The target was pyridoxamine 5'-phosphate oxidase from Pseudonocardia.

Target sequence: MQTSAHHSELDRGACLMLLAGGGVGRVVFTEAAMPAVAPVVYHMDDEEVVFRTAVGSTLAAATWARVIAFQADCIDLRTHTGWTVLGVGQTHEVVDGVRLAALGRRLPAALVPVHTIALRLERLSGLRLAGRSG

Starting minibinder sequence: KKFEDKDYKSAKAMYKDVMQAAGLKNKQELSEGFLDVIEKYGKDPKKFKKELMKYIKEVLKKNQ

Predicted structure:
């Protein structure tokens, strides 16, 4: 597939490597039959995106055992270079105590009750942004 | 284009550690260097692993 001079496609392996450091991303879901987007702080555990939702929140309901999308990027505002990654897949709550303990050492303390949600990246694609307009 | 799982897992683990240790201030530079290695060497699995590990080690030295 040919693309414009501003980006090139990234394969799954490259996308997973770019996500590996964690950071801030966005989950995309359906709310009242309309698209909605919420920022999340995420970490990678194997090939799953892990984030937390406040118990009882709209986000917790929207990401409970659902197929959702996840997007993350790193773009230099001066050069417009960088990358974007889009993943789609099913979520589940992490309940295994050993896994939670390992994740807890990597996560800041929560001030409210939370669910730890893992998104299985069943589809994953990305673009490298070349950035130059001329 | 396709890499052996063990080579990928090792490179991913090191890259993850570097990205987490570097924080946000170096994230753009690190990802651009990583993407350059993919572009240049991504079709040769042995050379890709060698060059990626070399890049990661150089970044770690700079951030000590």

Every structure and every effect on binding described here was predicted computationally, and none was measured.

## Candidate 1: position 8

With binder Tyr8 mutated to Ile, the predicted affinity moved downward. This residue lay in a loop, and neither version of the binder could be placed reliably on the target, so no contact explained the decline. The starting sequence remained the working design.

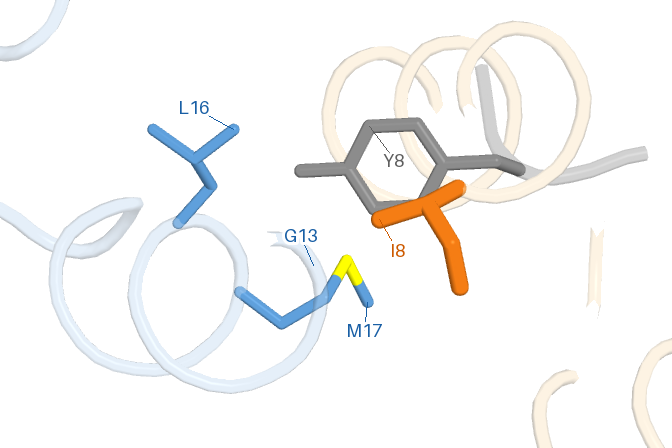
Binder Tyr8 to Ile, with the old side chain in gray, the new one in orange, and target Gly13, Leu16 and Met17 in blue. Each close-up shows one of several predicted models, with close polar atoms joined by dashes; a bond that most other predictions lack is treated as absent in the text.

## Candidate 2: position 38

Introducing Ile38 to Lys into the binder greatly increased its predicted affinity. A design with no settled placement now adopted a defined one, in which Lys38, on helix 2, formed a salt bridge with target Asp11 and lay against target Ala14. Lysine probably suited this site because its hydrocarbon stem can cover a small nonpolar residue while its charged tip pairs with a carboxylate, which isoleucine cannot do. This candidate became the working design.

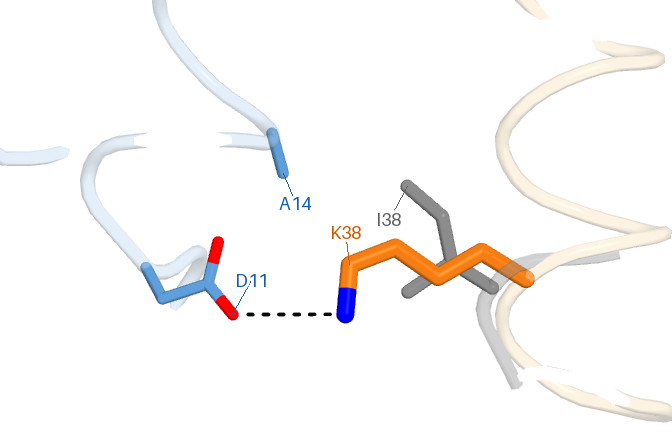
Binder Ile38 to Lys, beside target Asp11 and Ala14.

## Candidate 3: positions 32 and 39

Introduced together into binder helix 2, Glu32 to Ser and Glu39 to Gln were about neutral for predicted binding. Glu32 had only grazed target Thr81, Gly82 and Arg128, and serine kept just the marginal contact with Arg128. At position 39, a salt bridge to that arginine became a hydrogen bond, suggesting that a neutral polar partner could serve, at least in this pairing. Neither mutation was kept.

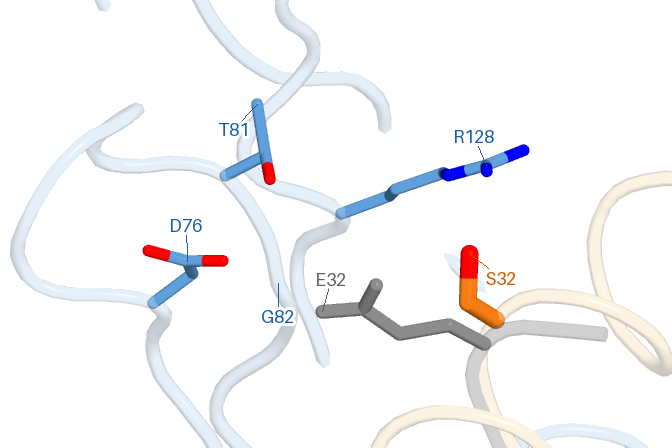
Binder Glu32 to Ser, with target Asp76, Thr81, Gly82 and Arg128.

## Candidate 4: position 21

Ala21 to Glu yielded a binder predicted to grip the target about as firmly as the working design. Neither residue made a lasting target contact from this position in helix 1. Elsewhere, binder Lys27 moved its hydrogen bond from the backbone of target Gly21 to that of Gly22 and met Trp83, while binder Gln28 gained a hydrogen bond to target Asp76. These rearrangements brought no evident benefit, and Ala21 stayed.

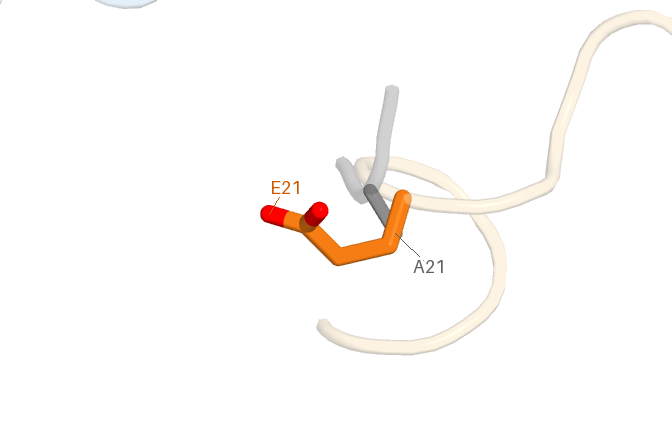
Binder Ala21 to Glu, with no target residue near enough to be drawn.

## Candidate 5: position 32

In a word, the predicted effect of binder Glu32 to Gln was neutral. The amide brushed target Cys74 and Asp76 as well as Thr81, Gly82 and Arg128, but all these contacts were tenuous. The charge at this peripheral position appeared to matter little, and the working design was unchanged.

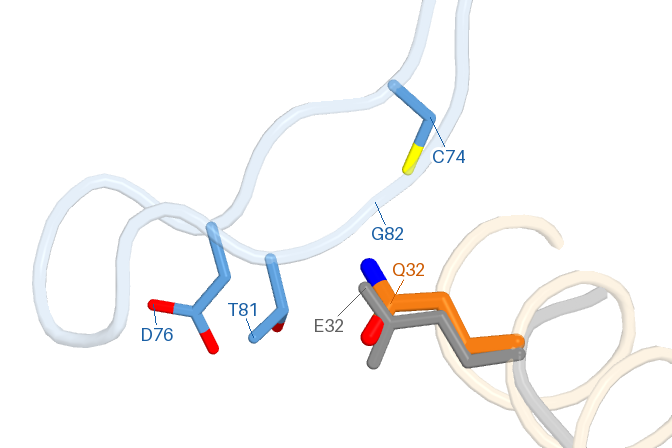
Binder Glu32 to Gln, near target Cys74, Asp76, Thr81 and Gly82.

## Candidate 6: position 11

Under the Ala11 to Gly mutation, the binder's computed affinity fell sharply. Neither residue engaged the target steadily, and new hydrogen bonds from binder Lys27 and Glu32 to the target backbone, at Gly22 and Gly82 respectively, did not account for the loss. Glycine favors helices much less than alanine does, so it may have destabilized helix 1, where it sat. The mutation was discarded.

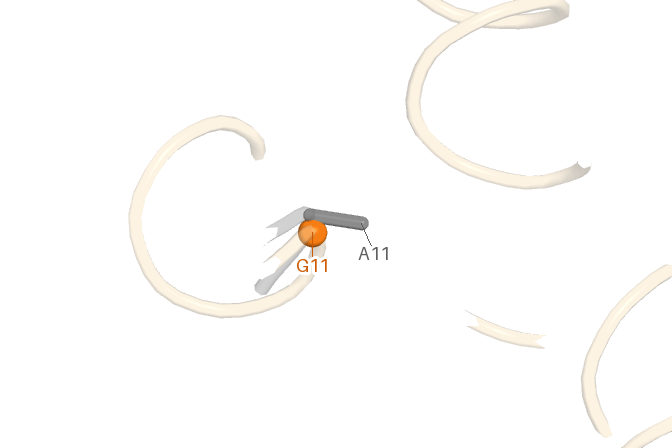
Binder Ala11 to Gly, with the target too distant to appear.

## Candidate 7: position 19

Introducing Met19 to His into the binder greatly decreased its predicted affinity. From helix 1, methionine had rested on target Ala20 and Gly21. Histidine lay against Leu18 and Gly21 and formed a hydrogen bond to the Gly21 backbone, but binder Tyr15 lost its bond to the backbone of target Met17. A flexible, nonpolar chain seemed to fit these small residues better than a rigid, polar ring, and Met19 was retained.

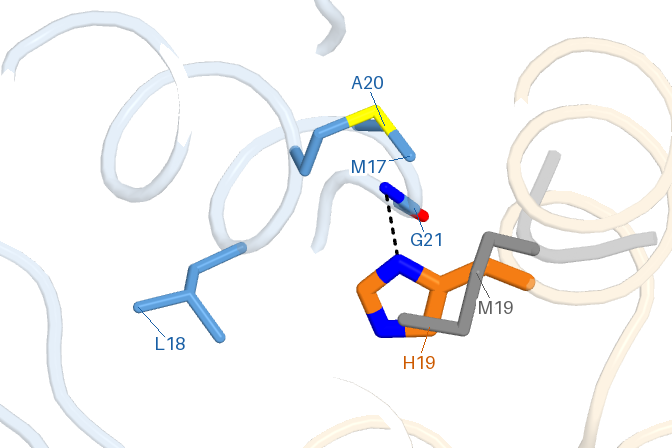
Binder Met19 to His, alongside target Met17, Leu18, Ala20 and Gly21.

## Candidate 8: positions 32 and 34

Made together in binder helix 2, Glu32 to Asp and Phe34 to Leu were a major setback for modelled binding. Position 32 remained marginal, whereas position 34 exchanged packing against target Ala14 and Met17 for Met17 and Leu18. On helix 1, Tyr15 lost its hydrogen bond to target Met17, and Lys16 and Met19 lost their packing against target Met17 and Gly21, respectively. New contacts from binder Lys16 to the target Met44 backbone, and from binder Gln20 to target Gly21 and Arg106, evidently did not compensate. Loss of the aromatic ring was a plausible cause, but the mutations were not separated, and both were dropped.

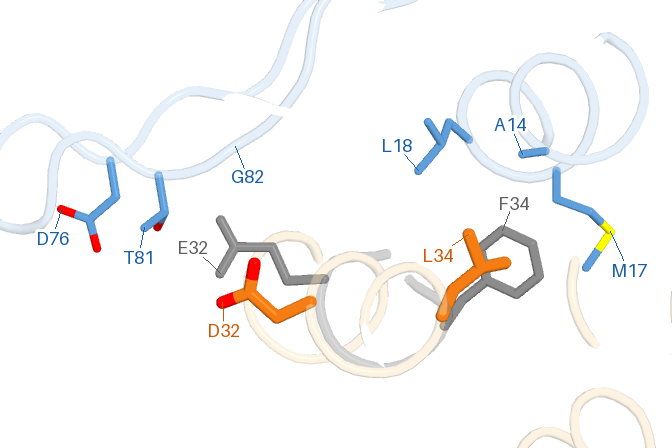
Binder Phe34 to Leu and Glu32 to Asp, with target Ala14, Met17, Leu18, Asp76, Thr81 and Gly82.

## Candidate 9: position 15

Tyr15 to Ser yielded a binder expected to hold the target far less firmly than the working design. Serine still touched target Met17 from helix 1 but lacked tyrosine's hydrogen bond to that residue's backbone, presumably because its hydroxyl could not reach. Binder Met19 and Lys27 also lost contacts with target Gly21, as did binder Leu35 with target Trp83, although others formed with target Gly22, Asp76 and Gly82. Tyr15 was kept.

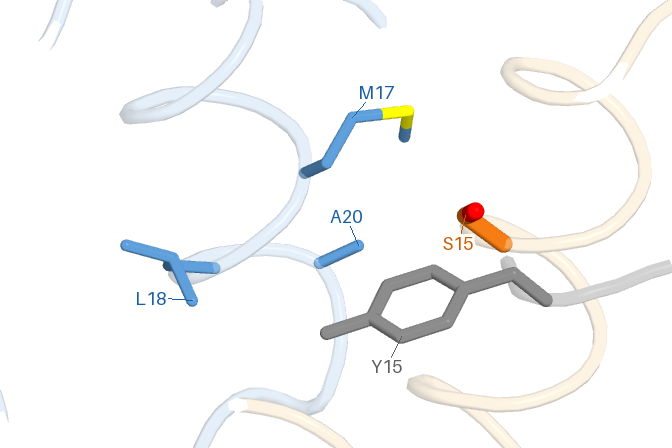
Binder Tyr15 to Ser, beside target Met17, Leu18 and Ala20.

## Candidate 10: position 15

Put briefly, binder Tyr15 to Pro was far worse for predicted binding. Proline made only glancing contact with target Met17 and no hydrogen bond to it. The binder shifted: Lys12 and Met19 came away from target Met17 and Gly21, respectively, and Lys27 traded its bond to target Gly21 for contacts with Gly22, Cys74 and Trp83. As with serine, the missing phenolic side chain was a likely cause, and proline may also have distorted helix 1. The mutation was rejected.

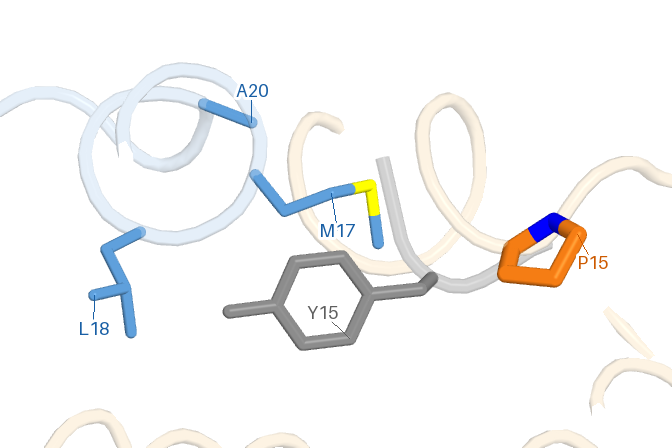
Binder Tyr15 to Pro, with target Met17, Leu18 and Ala20.

## Candidate 11: position 39

With binder Glu39 mutated to Ile, the modelled affinity declined. The salt bridge to target Arg128 gave way to a faint contact, and binder Leu35 no longer lay against target Trp83. Given that glutamine had been tolerated in candidate 3, this suggested a preference for a polar partner facing the arginine. The working design kept Glu39.

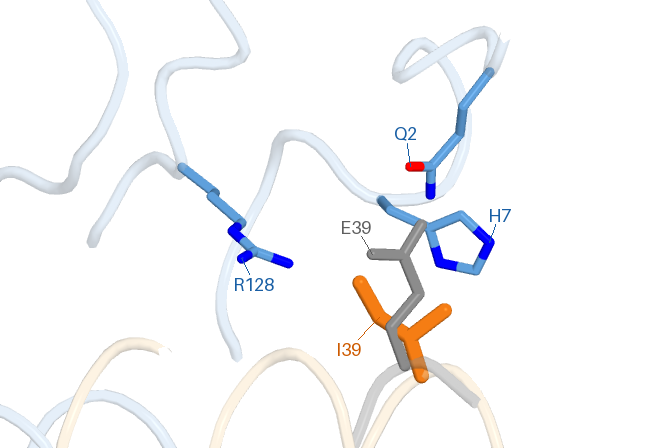
Binder Glu39 to Ile, near target Gln2, His7 and Arg128.

## Candidate 12: position 34

Introducing Phe34 to Asn into the binder severely reduced its computed affinity. Phenylalanine had covered target Ala14 and Met17, whereas the asparagine variant could not be positioned with confidence. A small polar amide was probably a poor substitute for a broad ring on this nonpolar stretch of target helix. The mutation was not carried forward.

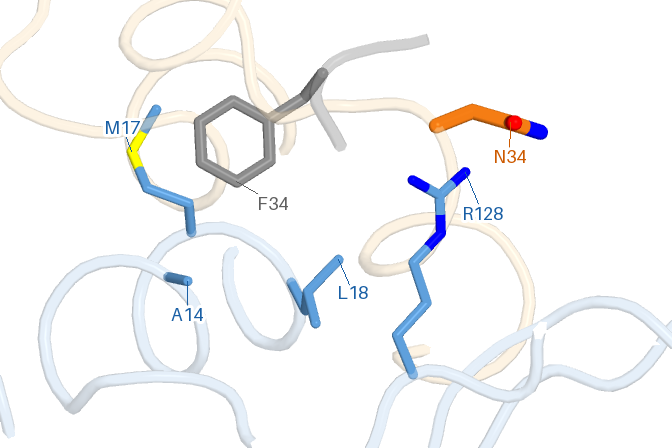
Binder Phe34 to Asn, superimposed on the working design's pose, with target Ala14, Met17, Leu18 and Arg128.

## Candidate 13: positions 35 and 39

Introduced jointly into binder helix 2, Leu35 to Ile and Glu39 to Asp were a large setback for predicted binding. Leucine had nestled among target Leu18, Trp83 and Arg128, and isoleucine lost the tryptophan contact. Asp39 merely skimmed Arg128, without the former salt bridge. Either loss could have contributed, and this candidate alone could not distinguish them. Both mutations were set aside.

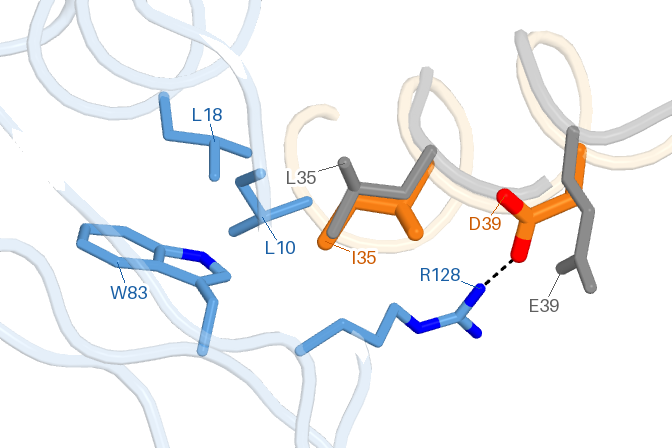
Binder Leu35 to Ile and Glu39 to Asp, with target Leu10, Leu18, Trp83 and Arg128.

## Candidate 14: position 35

Leu35 to Phe produced a binder predicted to grip the target much less firmly than the working design. Where leucine had fitted against target Leu18, Trp83 and Arg128, phenylalanine left the binder without a dependable placement. Both residues are hydrophobic, so the larger, rigid ring may simply have exceeded the available space. Leu35 remained.

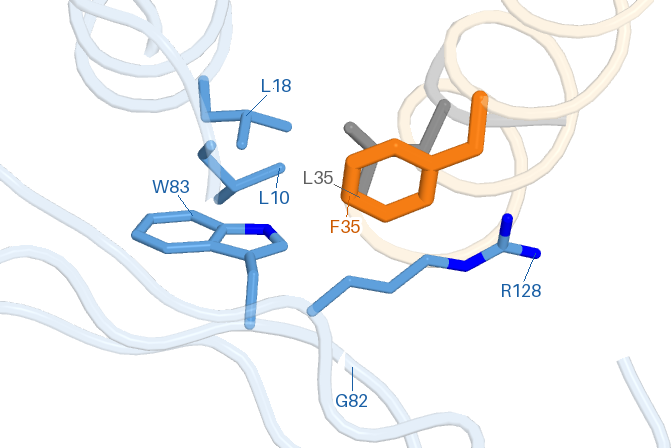
Binder Leu35 to Phe, with target Leu10, Leu18, Gly82, Trp83 and Arg128.

## Candidate 15: position 31

In short, the prediction for binder Ser31 to Phe was much worse. Serine, on helix 2, had formed a hydrogen bond with target Trp83, and no reliable arrangement of the complex emerged after its replacement. Phenylalanine both removed the hydroxyl and added bulk where the helix probably approached the target closely. The working design retained Ser31.

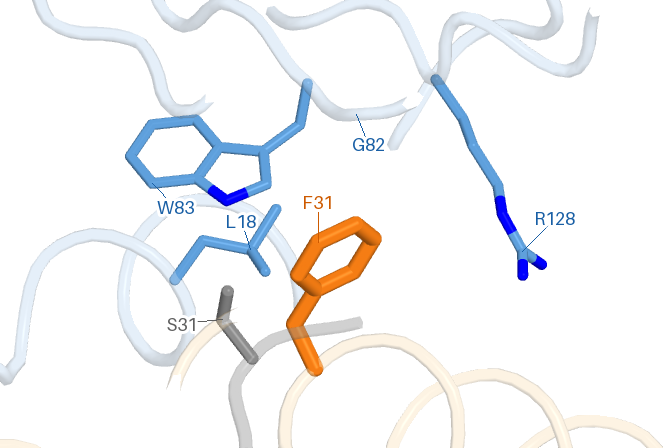
Binder Ser31 to Phe, with target Leu18, Gly82, Trp83 and Arg128.

## Candidate 16: positions 32 and 39

Under the combination of Glu32 to Met and Glu39 to Asp, the binder's predicted affinity hardly moved. Methionine settled against target Thr81 and Gly82, which glutamate had only brushed, and Asp39 preserved the salt bridge to target Arg128. Aspartate could therefore reach the arginine in the model, so its failure to form that bridge in candidate 13 probably depended on its neighbors. The pair was not adopted.

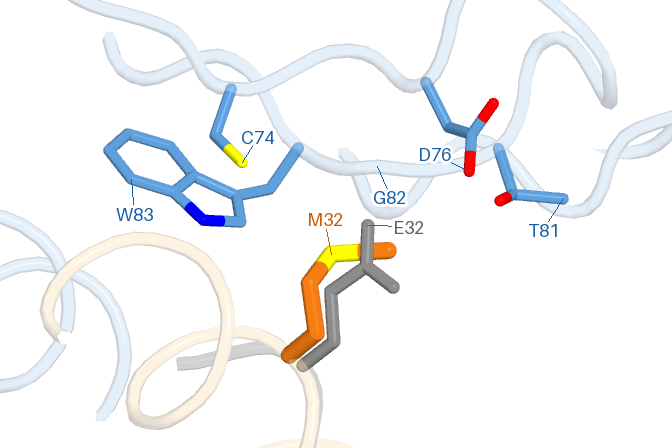
Binder Glu32 to Met, near target Cys74, Asp76, Thr81, Gly82 and Trp83.

## Candidate 17: position 35

Introducing Leu35 to Ile alone decreased the binder's expected affinity. Isoleucine still met target Leu18, Trp83 and Arg128, so the contacts offered no direct explanation, although branching nearer the backbone may have impaired the fit or the helix. The decline was smaller than in candidate 13, suggesting that Asp39 had added to the penalty there. Leucine was retained.

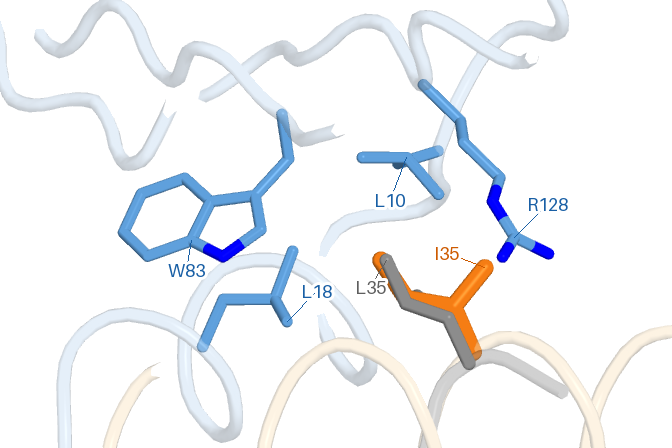
Binder Leu35 to Ile, beside target Leu10, Leu18, Trp83 and Arg128.

## Candidate 18: position 55

Introduced into the binder, Tyr55 to Leu was an improvement for predicted binding. Neither residue made persistent contact with the target from this site in helix 3, leaving the gain unexplained by the interface. Leucine may have acted indirectly, through the binder's own fold. This candidate, which also carried Lys38, became the working design.

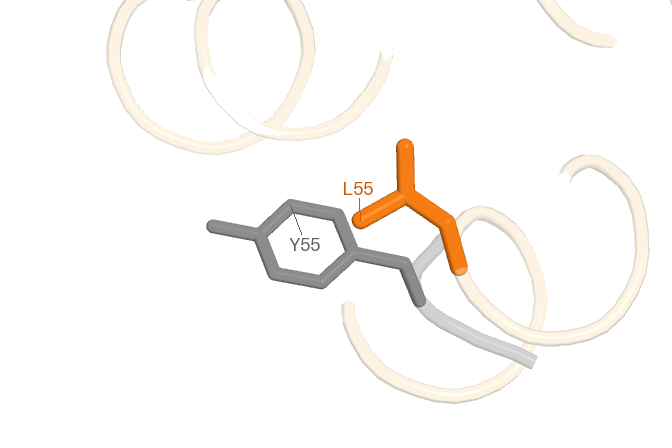
Binder Tyr55 to Leu, with no target residue close enough to show.

## Candidate 19: positions 24 and 32

Summed up in a word, predicted binding with the binder mutations Leu24 to Glu and Glu32 to Gln was better. Position 24, on helix 2, had no stable target contact before or after. In the current working design, Glu32 formed a salt bridge with target Arg128, which glutamine exchanged for light contacts with target Cys74, Asp76, Thr81, Gly82 and Arg128. These contacts did not explain the gain. Gln32 had been neutral in candidate 5, hinting at a role for Glu24, but the background differed and Glu24 was never tested alone. Both mutations were kept.

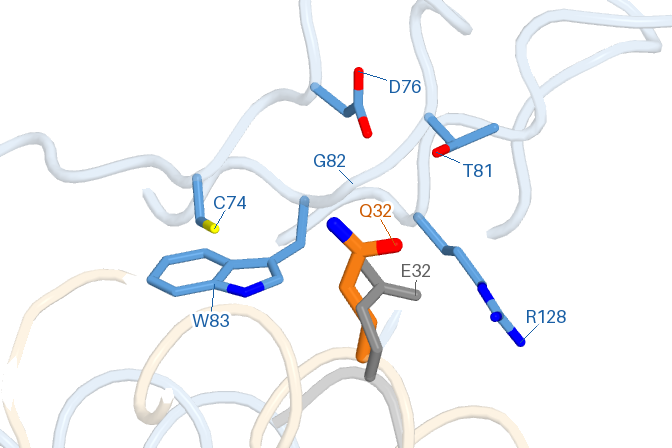
Binder Glu32 to Gln, with target Cys74, Asp76, Thr81, Gly82, Trp83 and Arg128.

## The resulting design and the target's preferences

Candidate 19 was the best design overall, combining Leu24 to Glu, Glu32 to Gln, Ile38 to Lys and Tyr55 to Leu. It was predicted to bind far better than the starting sequence, with a confidently modelled interface.

Final sequence: KKFEDKDYKSAKAMYKDVMQAAGEKNKQELSQGFLDVKEKYGKDPKKFKKELMKLIKEVLKKNQ

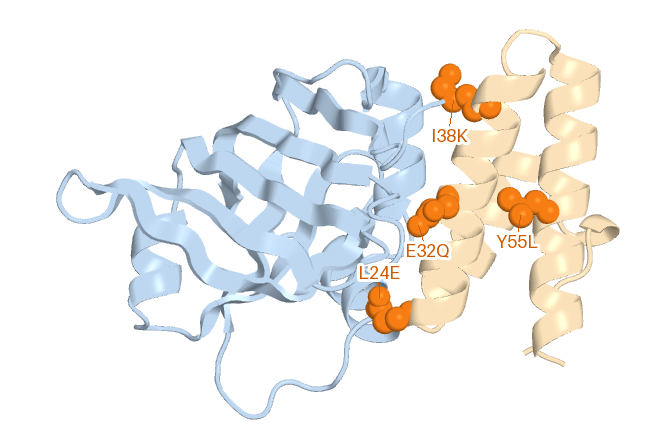
The final complex, with the target in pale blue, the binder in pale orange, and side chains that differ from the start as orange spheres.

The predictions favored a binder that covered the target's nonpolar surface from Ala14 to Gly21, together with Trp83, and placed complementary charges beside it. On binder helix 2, this meant lysine at position 38 to pair with target Asp11, an aromatic ring at 34 over target Ala14 and Met17, leucine at 35 against target Leu18 and Trp83, and a small hydrogen-bonding residue at 31 facing that tryptophan. Target Arg128 was best served by an acidic or possibly amide side chain at binder position 39, and in the final model it also paired with binder Asp36.

On helix 1, the predictions favored tyrosine at position 15 to reach the backbone of target Met17 and flexible, nonpolar methionine at 19 over target Ala20 and Gly21. Binder Lys12, Lys16, Lys27 and Gln28 also contacted the target but were never varied, while position 32 accepted several side chains. Away from the interface, Leu55 was favored, as was Glu24 in combination with Gln32.

The changes to avoid, according to the predictions, were bulky rings at binder positions 31 and 35, isoleucine at 35, 38 or 39, small replacements for the aromatic residues at 15 and 34, histidine at 19, and glycine at 11, where the integrity of the helix appeared to matter even without a target contact.